Scientist: The target is a peptidase A2 domain-containing protein from Sinorhizobium.

Target sequence: MSKEILMPKTLTLTRESDRDTIYIPIHVFDVGYTKSGELAAELDTGNDHTCIRQNVFDAIGLVADGRMIQVNGVTGGAAGRTARISIGIETANGHKIKISNHEVVVLPTMTCNVLFGRDMLEFFDVAITRGGTTVLTFD

Starting minibinder sequence: SLAEEIEEVAREFLEDFKDPDDPDLELVESSVDADALETAPDDANIAFEFRSRSGKKYFIIMTKEYFLERLRALRARRARR

Co-folded model of the target and the binder:
């Protein structure tokens, strides 16, 4: 069996405590523009949408021109506007993955800058292991 | 040719993503050919894999619908030449 077959494209994330938030480094790009930014996205298996806080979106210079939608949470819903952006992820082996023209929701109020939802997690196998390790595998 | 158009469109998606120090990328794999363009659903994901001379891989993923939008734009530009 070849080592190449057993060496998947992986991103390994570490944290100091198992209670700490799991953050995924991402690059965001406008579609067809030259604007970009680097953000830390909170892994959120409980959310079907990837969401970005409005003030962060604006600071990068991205424009949300899509439809209004309701995103529901524990304390009730928030209205957000959709946007099409590209999202880039770099693996530990230096491989790069870009999801082009991906729909995200821009929200005025969030507890973090970016929620990395199940819409993005569908591209990965995700393993969360005690002792502070999380592995995303792209294949 | 269609194959050449497909590759040209795929390369456009690299411009804002590729490392400037890693410019010579080879298309290694594509999920897109004439049959896929006819038969896949509009919301199906399609993927391109490029490889640099150093062995770094770039995976570009989008919906068929978005790819077709960019293919139409390429064809419109070529018609104006």
């Amino acid at each position: 069996m070849s080592k190449e077959i057993l060496m998947p494209k992986t991103l390994t994330l570490t944290r100091e405590s198992d209670r700490d938030t799991i953050y995924i480094p991402i690059h965001v790009f406008d579609v067809g523009y030259t604007k970009s930014g680097e953000l830390a996205a909170e892994l959120d298996t409980g959310n079907d949408h990837t969401c970005i806080r409005q003030n962060v979106f604006d600071a990068i210079g991205l424009v949300a021109d899509g439809r209004m939608i309701q995103v529901n949470g524990v304390t009730g819903g928030a209205a957000g506007r959709t946007a099409r952006i590209s999202i880039g992820i770099e693996t530990a082996n230096g491989h790069k993955i870009k999801i082009s023209n991906h729909e995200v929701v821009v929200l005025p109020t969030m507890t973090c800058n970016v929620l990395f939802g199940r819409d993005m997690l569908e591209f990965f196998d995700v393993a969360i292991t005690r002792g502070g390790t999380t592995v995303l595998t792209f294949d | 040719s269609l194959a050449e158009e497909i590759e040209e469109v795929a390369r456009e998606f690299l411009e804002d993503f590729k490392d400037p120090d890693d410019p010579d990328l080879e298309l290694v794999e594509s999920s897109v050919d004439a049959d896929a363009l006819e038969t896949a659903p509009d919301d199906a994901n399609i993927a391109f894999e490029f490889r640099s001379r150093s062995g770094k891989k770039y995976f570009i993923i989008m919906t068929k619908e978005y790819f077709l939008e960019r293919l139409r734009a390429l064809r419109a530009r070529r018609a104006r030449r």

Colleague: The structures and binding effects, however plausible, are all computed rather than measured.

Scientist: Would Y58L, in the binder's third strand, be a step backward?

Colleague: No, the prediction is more like standing still. Leucine rests against target Lys96 as tyrosine does, so that contact seems not to need a ring, although binder Phe13 and Asp16 lose their bonds to target Lys98. The starting design remains the template, meaning the best so far.

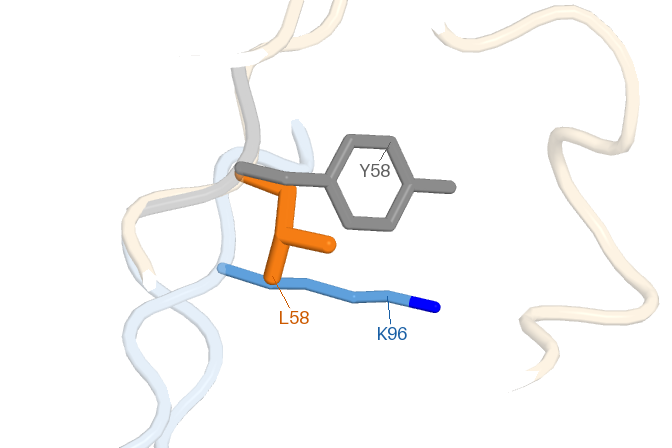
Y58L beside target Lys96, with the old side chain gray, the new one orange and target residues blue. Dashes in these pictures mark polar contacts in a single prediction; the discussion ignores those that don't recur across predictions.

Scientist: If the F17Y variant were built, would it beat the template?

Colleague: Probably not; they're predicted to be even. In this binder loop, Phe17 lies against target Phe29, Lys96, Ile97 and Lys98. Tyrosine trades Ile97 for Gly88 and hydrogen-bonds to the target's Ile89 backbone. Either ring seems to suit the patch, and Phe17 stays.

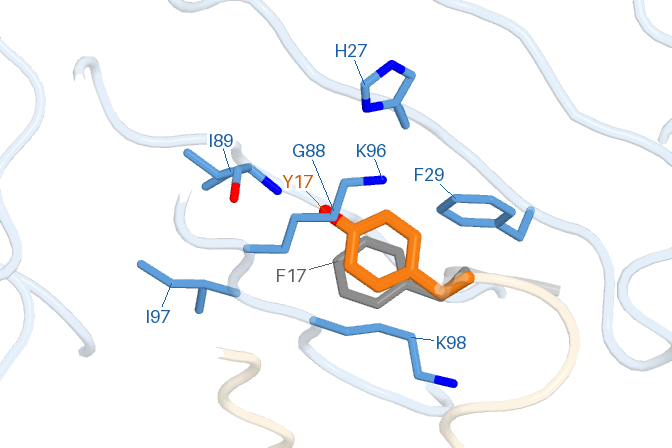
F17Y among target Phe29, Gly88, Ile89, Lys96 and Lys98.

Scientist: How does A47R+K57L+F59I alter recognition of the target?

Colleague: Predicted recognition improves, making this the new template. In the second strand, Ala47 has no steady contact, whereas arginine reaches target Phe138 and forms a salt bridge with Asp139, despite the like charge of Lys9 nearby. In the third strand, Leu57 and Ile59 preserve their predecessors' contacts, including backbone pairing with target Lys96 and Lys98. Arginine's reach is a tempting explanation, but the mutations come together.

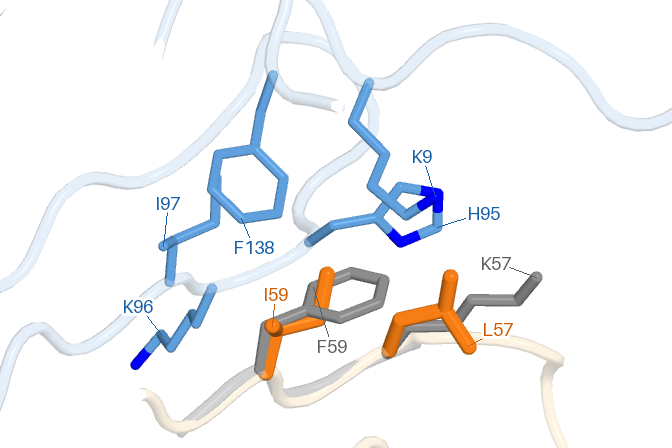
F59I and K57L near target Lys9, His95, Ile97 and Phe138.

Scientist: True or false: F13K+K56E+I60D makes it a weaker binder.

Colleague: False; predicted binding barely shifts, so the template stands. Lys13, in the first helix, keeps the backbone bond to target Lys98 and adds contacts with Val31 and Tyr33. In the third strand, Glu56 removes a like-charge pairing with target Lys96 but also stops touching it. Asp60 forms a salt bridge with Lys98 and a hydrogen bond with Ser100, where isoleucine only grazes them. The cost of shedding water may offset these polar contacts.

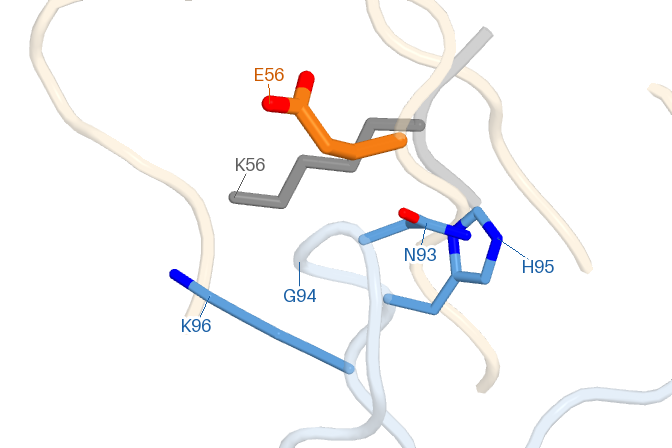
K56E beside target Gly94, His95 and Lys96.

Scientist: Quick sanity check on D16N+Y66D: gain, loss, or wash?

Colleague: A predicted loss, so neither is kept. Binder Asp16, in the loop, has a salt bridge to target Lys98. Asparagine reduces that to a hydrogen bond, while gaining contact with Phe29 and the Tyr33 backbone. In the third helix, Asp66 touches target Asn101 as tyrosine does and adds a hydrogen bond to Ser100. Losing the charge pair may be the cost, though this variant cannot separate the mutations.

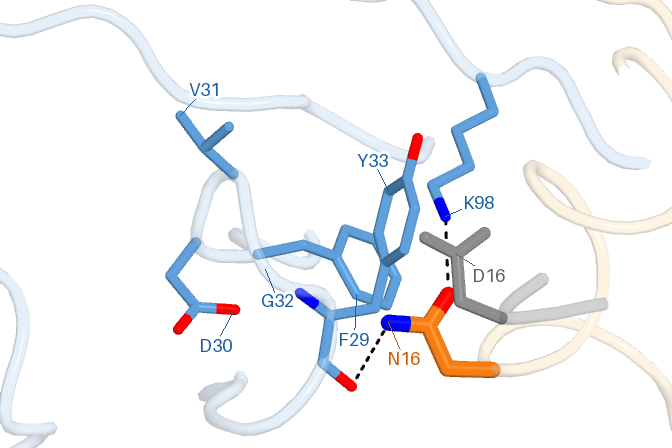
D16N near target Phe29, Tyr33 and Lys98.

Scientist: Would D16S+K56E be a step backward?

Colleague: Yes, predicted binding worsens, and the template is unchanged. Ser16 still touches target Tyr33 but offers Lys98 only a hydrogen bond, while Glu56 loses its hold on target Gly94 and Lys96. This variant and the previous one both remove Asp16's charge, which suggests that its salt bridge matters.

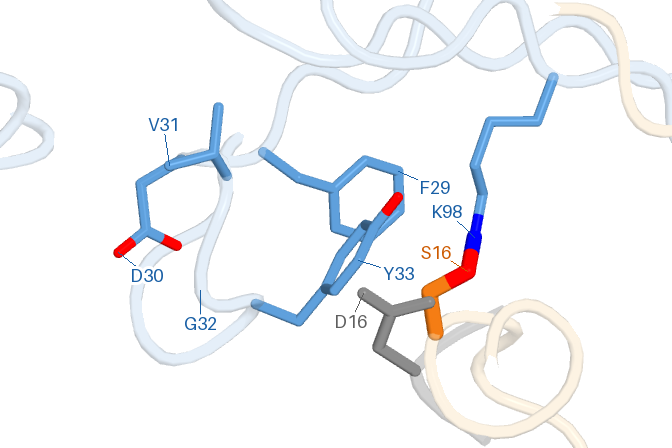
D16S near target Tyr33 and Lys98.

Scientist: Would a D21S variant outdo the template?

Colleague: Probably not; they come out level in the prediction. Neither aspartate nor serine at this loop position contacts the target steadily, so there is presumably little to win or lose. Asp21 stays.

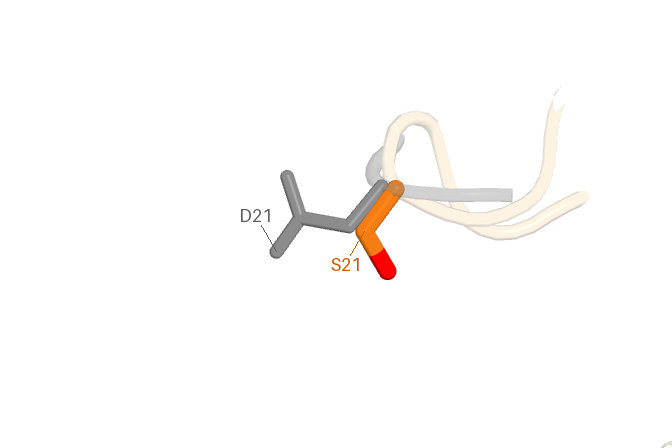
D21S, with no target residue close enough to be drawn.

Scientist: What does N45R+Y66D do to recognition?

Colleague: Recognition is predicted to be unchanged, and neither is adopted. Arg45, in the second strand, leans on target Phe123, which asparagine only brushes. Asp66 adds a salt bridge with target Arg84 and a hydrogen bond to Asn101, and binder Glu49 pairs with target Lys9. The contacts don't explain why these additions bring no gain.

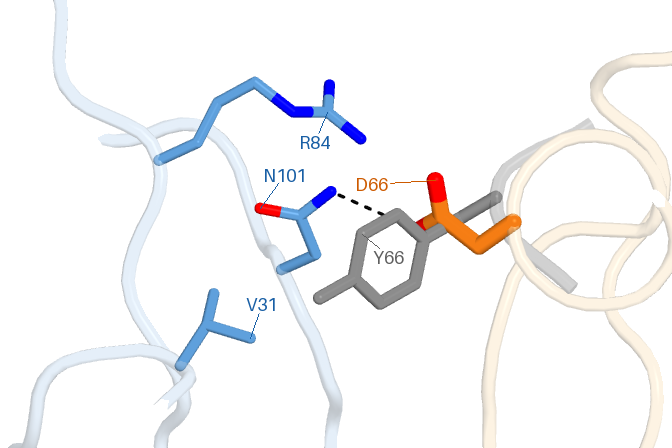
Y66D near target Arg84 and Asn101.

Scientist: True or false: Y66D alone weakens binding.

Colleague: False; computed binding hardly moves, and the template keeps Tyr66. Aspartate retains contact with target Asn101 and hydrogen-bonds to Ser100, so this polar spot seems to accept either side chain. That points to D16N as the likelier cause of the D16N+Y66D loss.

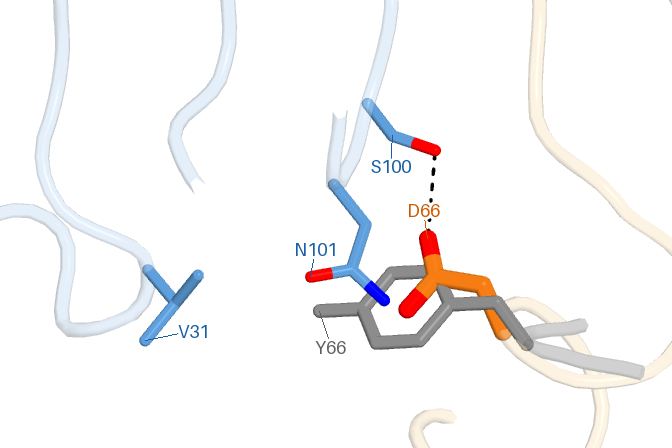
Y66D beside target Ser100 and Asn101.

Scientist: And K56R+Y66D: gain, loss, or wash?

Colleague: A predicted wash, leaving the template as it is. Arg56 gives up lysine's contact with target Lys96 and hydrogen-bonds to the Gly94 backbone. Asp66 behaves as it does alone, so arginine appears to add little.

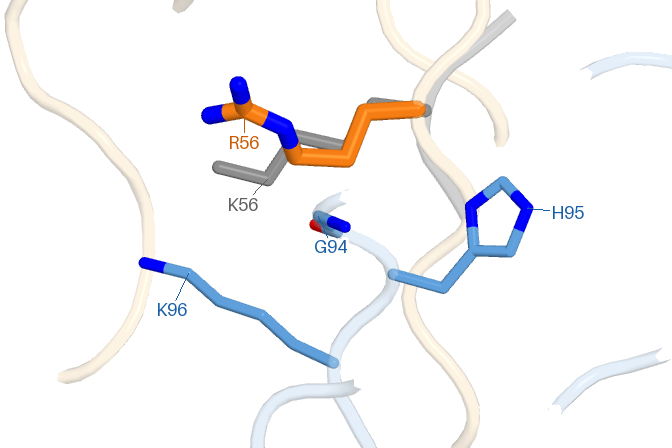
K56R near target Gly94 and Lys96.

Scientist: Would N45R+I61V set the binder back?

Colleague: No, it is expected to hold its ground, without replacing the template. Arg45 again meets target Phe123. In the third strand, Val61 keeps isoleucine's backbone pairing with target Lys98 and Ser100 and its contact with Ile99 and Phe123, but falls short of Phe138. The smaller branched side chain seems tolerated.

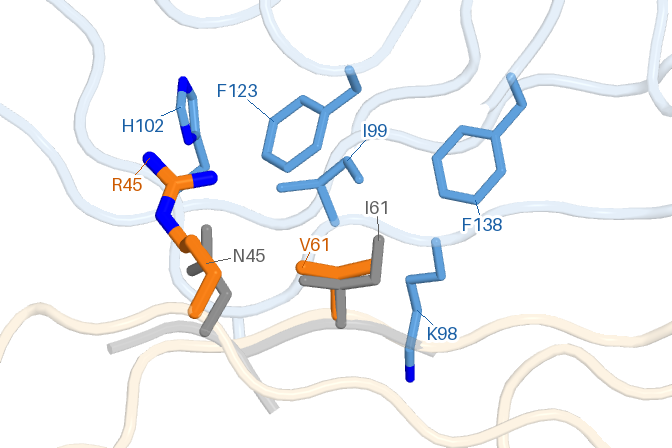
I61V and N45R near target Ile99, Phe123 and Phe138.

Scientist: Suppose I61V+Y66D were built. Would it beat the template?

Colleague: Most likely, yes, going by the prediction, and both mutations carry forward. Val61 lets go of target Phe123 and Phe138, keeps Ile99 and gains a further backbone hydrogen bond to Ser100, which Asp66 also engages. Binder Phe13 picks up target Tyr33 and Ser86, and Phe17 reaches His27. Neither mutation helps in its earlier variants, so perhaps together they let the binder settle better.

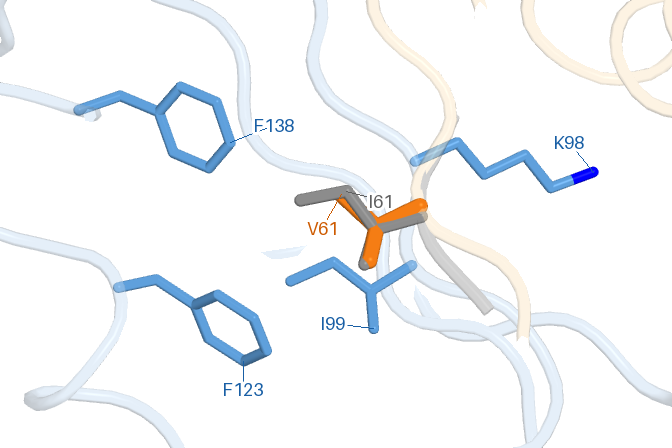
I61V near target Ile99, Phe123 and Phe138.

Scientist: How does K56Q affect recognition?

Colleague: It is unchanged in the model, so Lys56 stays. Glutamine touches target Gly94 as lysine does and adds a hydrogen bond to its backbone. Arginine makes that bond too, also without benefit, suggesting it is worth little.

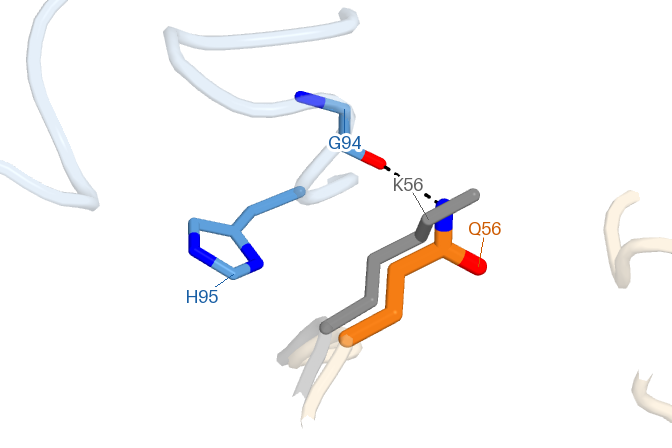
Q56 replacing lysine in K56Q, beside target Gly94 and His95.

Scientist: True or false: F17Q+R47H gives a weaker binder.

Colleague: True, it is predicted to be far weaker and is dropped. The template's Phe17 spans target His27, Phe29, Gly88, Lys96 and Lys98, whereas glutamine holds only Lys98. His47 loses arginine's contacts with target Phe138 and the Asp139 backbone. Two separate parts of the interface suffer, and either could account for the fall.

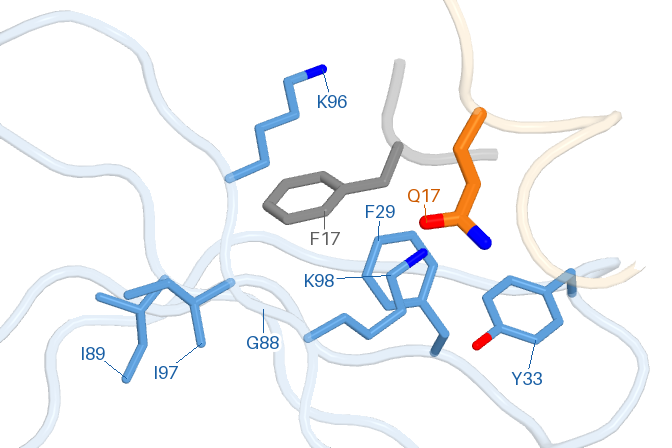
F17Q near target Phe29, Gly88, Lys96 and Lys98.

Scientist: Gain, loss, or wash for K18Q+D19V+D66M?

Colleague: A large predicted loss, so the template holds. Loop residues Lys18 and Asp19 only skim target Lys96, and their replacements make no steady contact. Met66 lies against target Ser100 and Asn101 without aspartate's hydrogen bond, and binder Phe13 loses packing with target Tyr33, Ser86 and Lys98. The loop bearing Phe17 might be disturbed, but the contacts don't fully explain so large a drop.

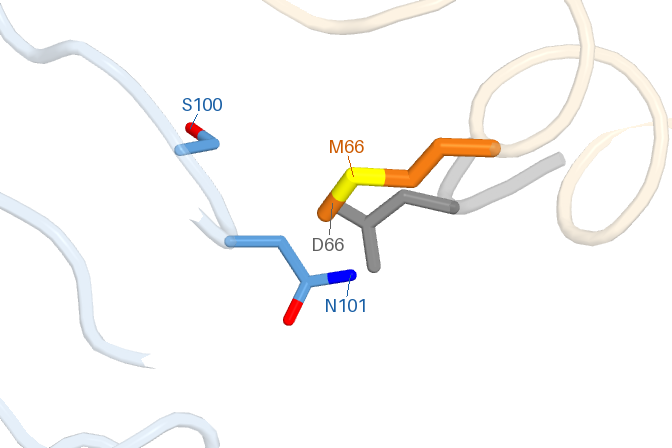
D66M beside target Ser100 and Asn101.

Scientist: Would F17N+R70L be a step backward?

Colleague: Yes, predicted binding worsens sharply, and neither is kept. Asn17 leaves the whole patch that phenylalanine covers and touches only target Tyr33. In the third helix, Leu70 cannot make arginine's hydrogen bond to Tyr33. A small polar side chain is probably a poor substitute for the ring, though R70L may contribute.

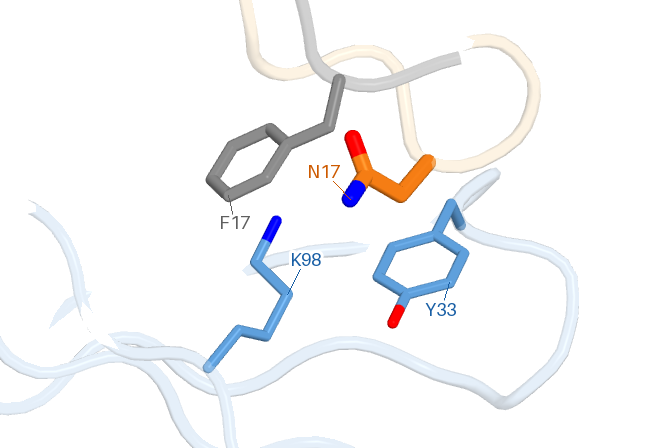
F17N near target Tyr33 and Lys98, with the old binder laid onto the new pose.

Scientist: Would a binder carrying F17D+K56S+M62L surpass the template?

Colleague: Probably not; it is predicted to fall far short, and the template stays. Asp17 forms a salt bridge with target Lys98 but abandons the ring's packing. In the third strand, Ser56 and Leu62 loosen their contacts with target Gly94 and Ser100 respectively, and the binder shifts position. Every variant lacking a ring at 17 fares much worse, which implicates that position, although each carries other mutations.

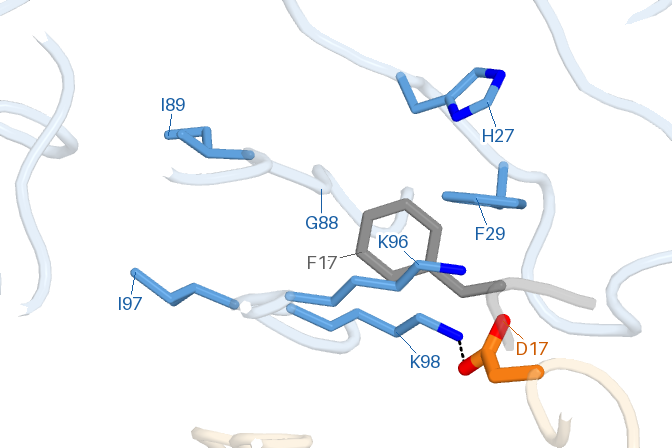
F17D near target His27, Phe29, Lys96 and Lys98.

Scientist: How does I59F change recognition?

Colleague: Predicted recognition improves, and this becomes the template. The restored phenylalanine keeps the backbone pairing and the contacts with target Lys9 and Ile97, exchanging Phe138 for Pro8. Its broader ring may fill that space better. This also hints that the gain from A47R+K57L+F59I owes more to the first two mutations, though the background has since changed.

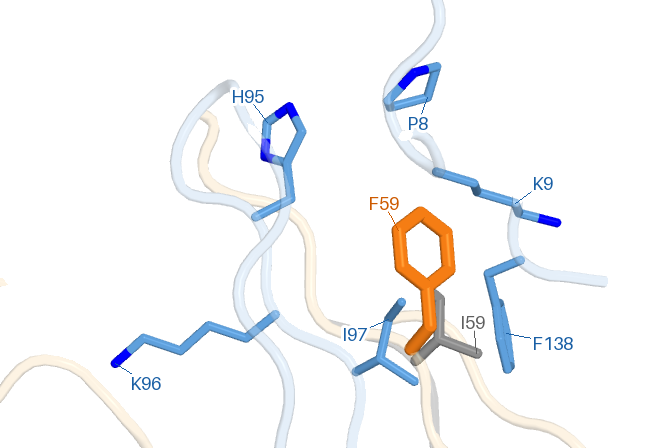
I59F among target Pro8, Lys9, Ile97 and Phe138.

Scientist: True or false: V61A weakens the binder's hold.

Colleague: True, predicted binding weakens, so Val61 stays. Alanine preserves the strand pairing but loses the extra backbone bond to target Ser100 and swaps Phe138 for Phe123. Binder Phe13 and Met62 also lose some packing. A lone methyl group is probably too small for this hydrophobic spot.

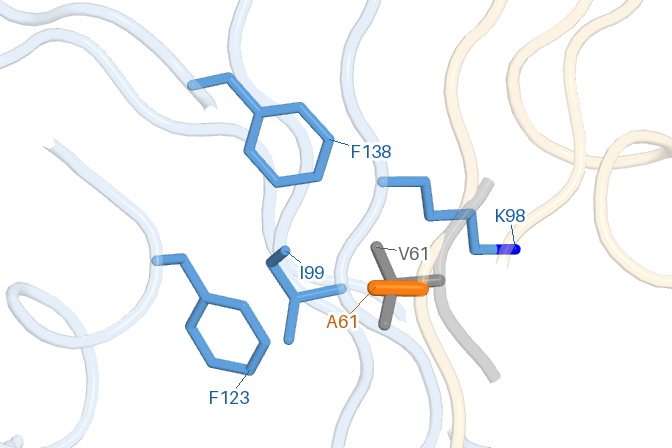
V61A near target Ile99, Phe123 and Phe138.

Scientist: Which design comes out best overall?

Colleague: The one carrying A47R+K57L+I61V+Y66D, with Phe59 back as it began. It is predicted to bind far better than the start, with a confidently modelled interface.

Final sequence: SLAEEIEEVAREFLEDFKDPDDPDLELVESSVDADALETAPDDANIRFEFRSRSGKLYFIVMTKEDFLERLRALRARRARR

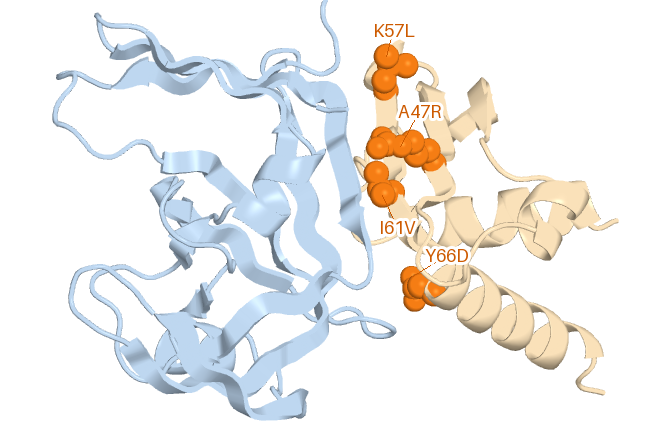
The final complex, with the target pale blue, the binder pale orange and side chains that differ from the start as orange spheres.

Scientist: So what does this target want from a binder?

Colleague: The predictions favor a strand whose backbone, at binder positions 57, 59 and 61, pairs with target Lys96, Lys98 and Ser100. Along it, they prefer phenylalanine at 59, against target Pro8, Lys9 and Ile97, and a branched hydrophobic residue at 61, best of all valine alongside Asp66, which bonds to Ser100. In the binder's loop, they favor an aromatic ring at 17 over target Phe29 and its neighbours, and an acid at 16 facing Lys98. Arg47, reaching target Asp139, and Leu57, against His95, belong to the best design, but their separate contributions are unresolved.

Binder positions 21, 56 and 58 look more forgiving. The things to avoid appear to be polar, non-aromatic residues at 17, neutralizing 16 and shrinking 61 to alanine, along with the combination K18Q+D19V+D66M. Extra hydrogen bonds or salt bridges alone often leave predicted binding where it is.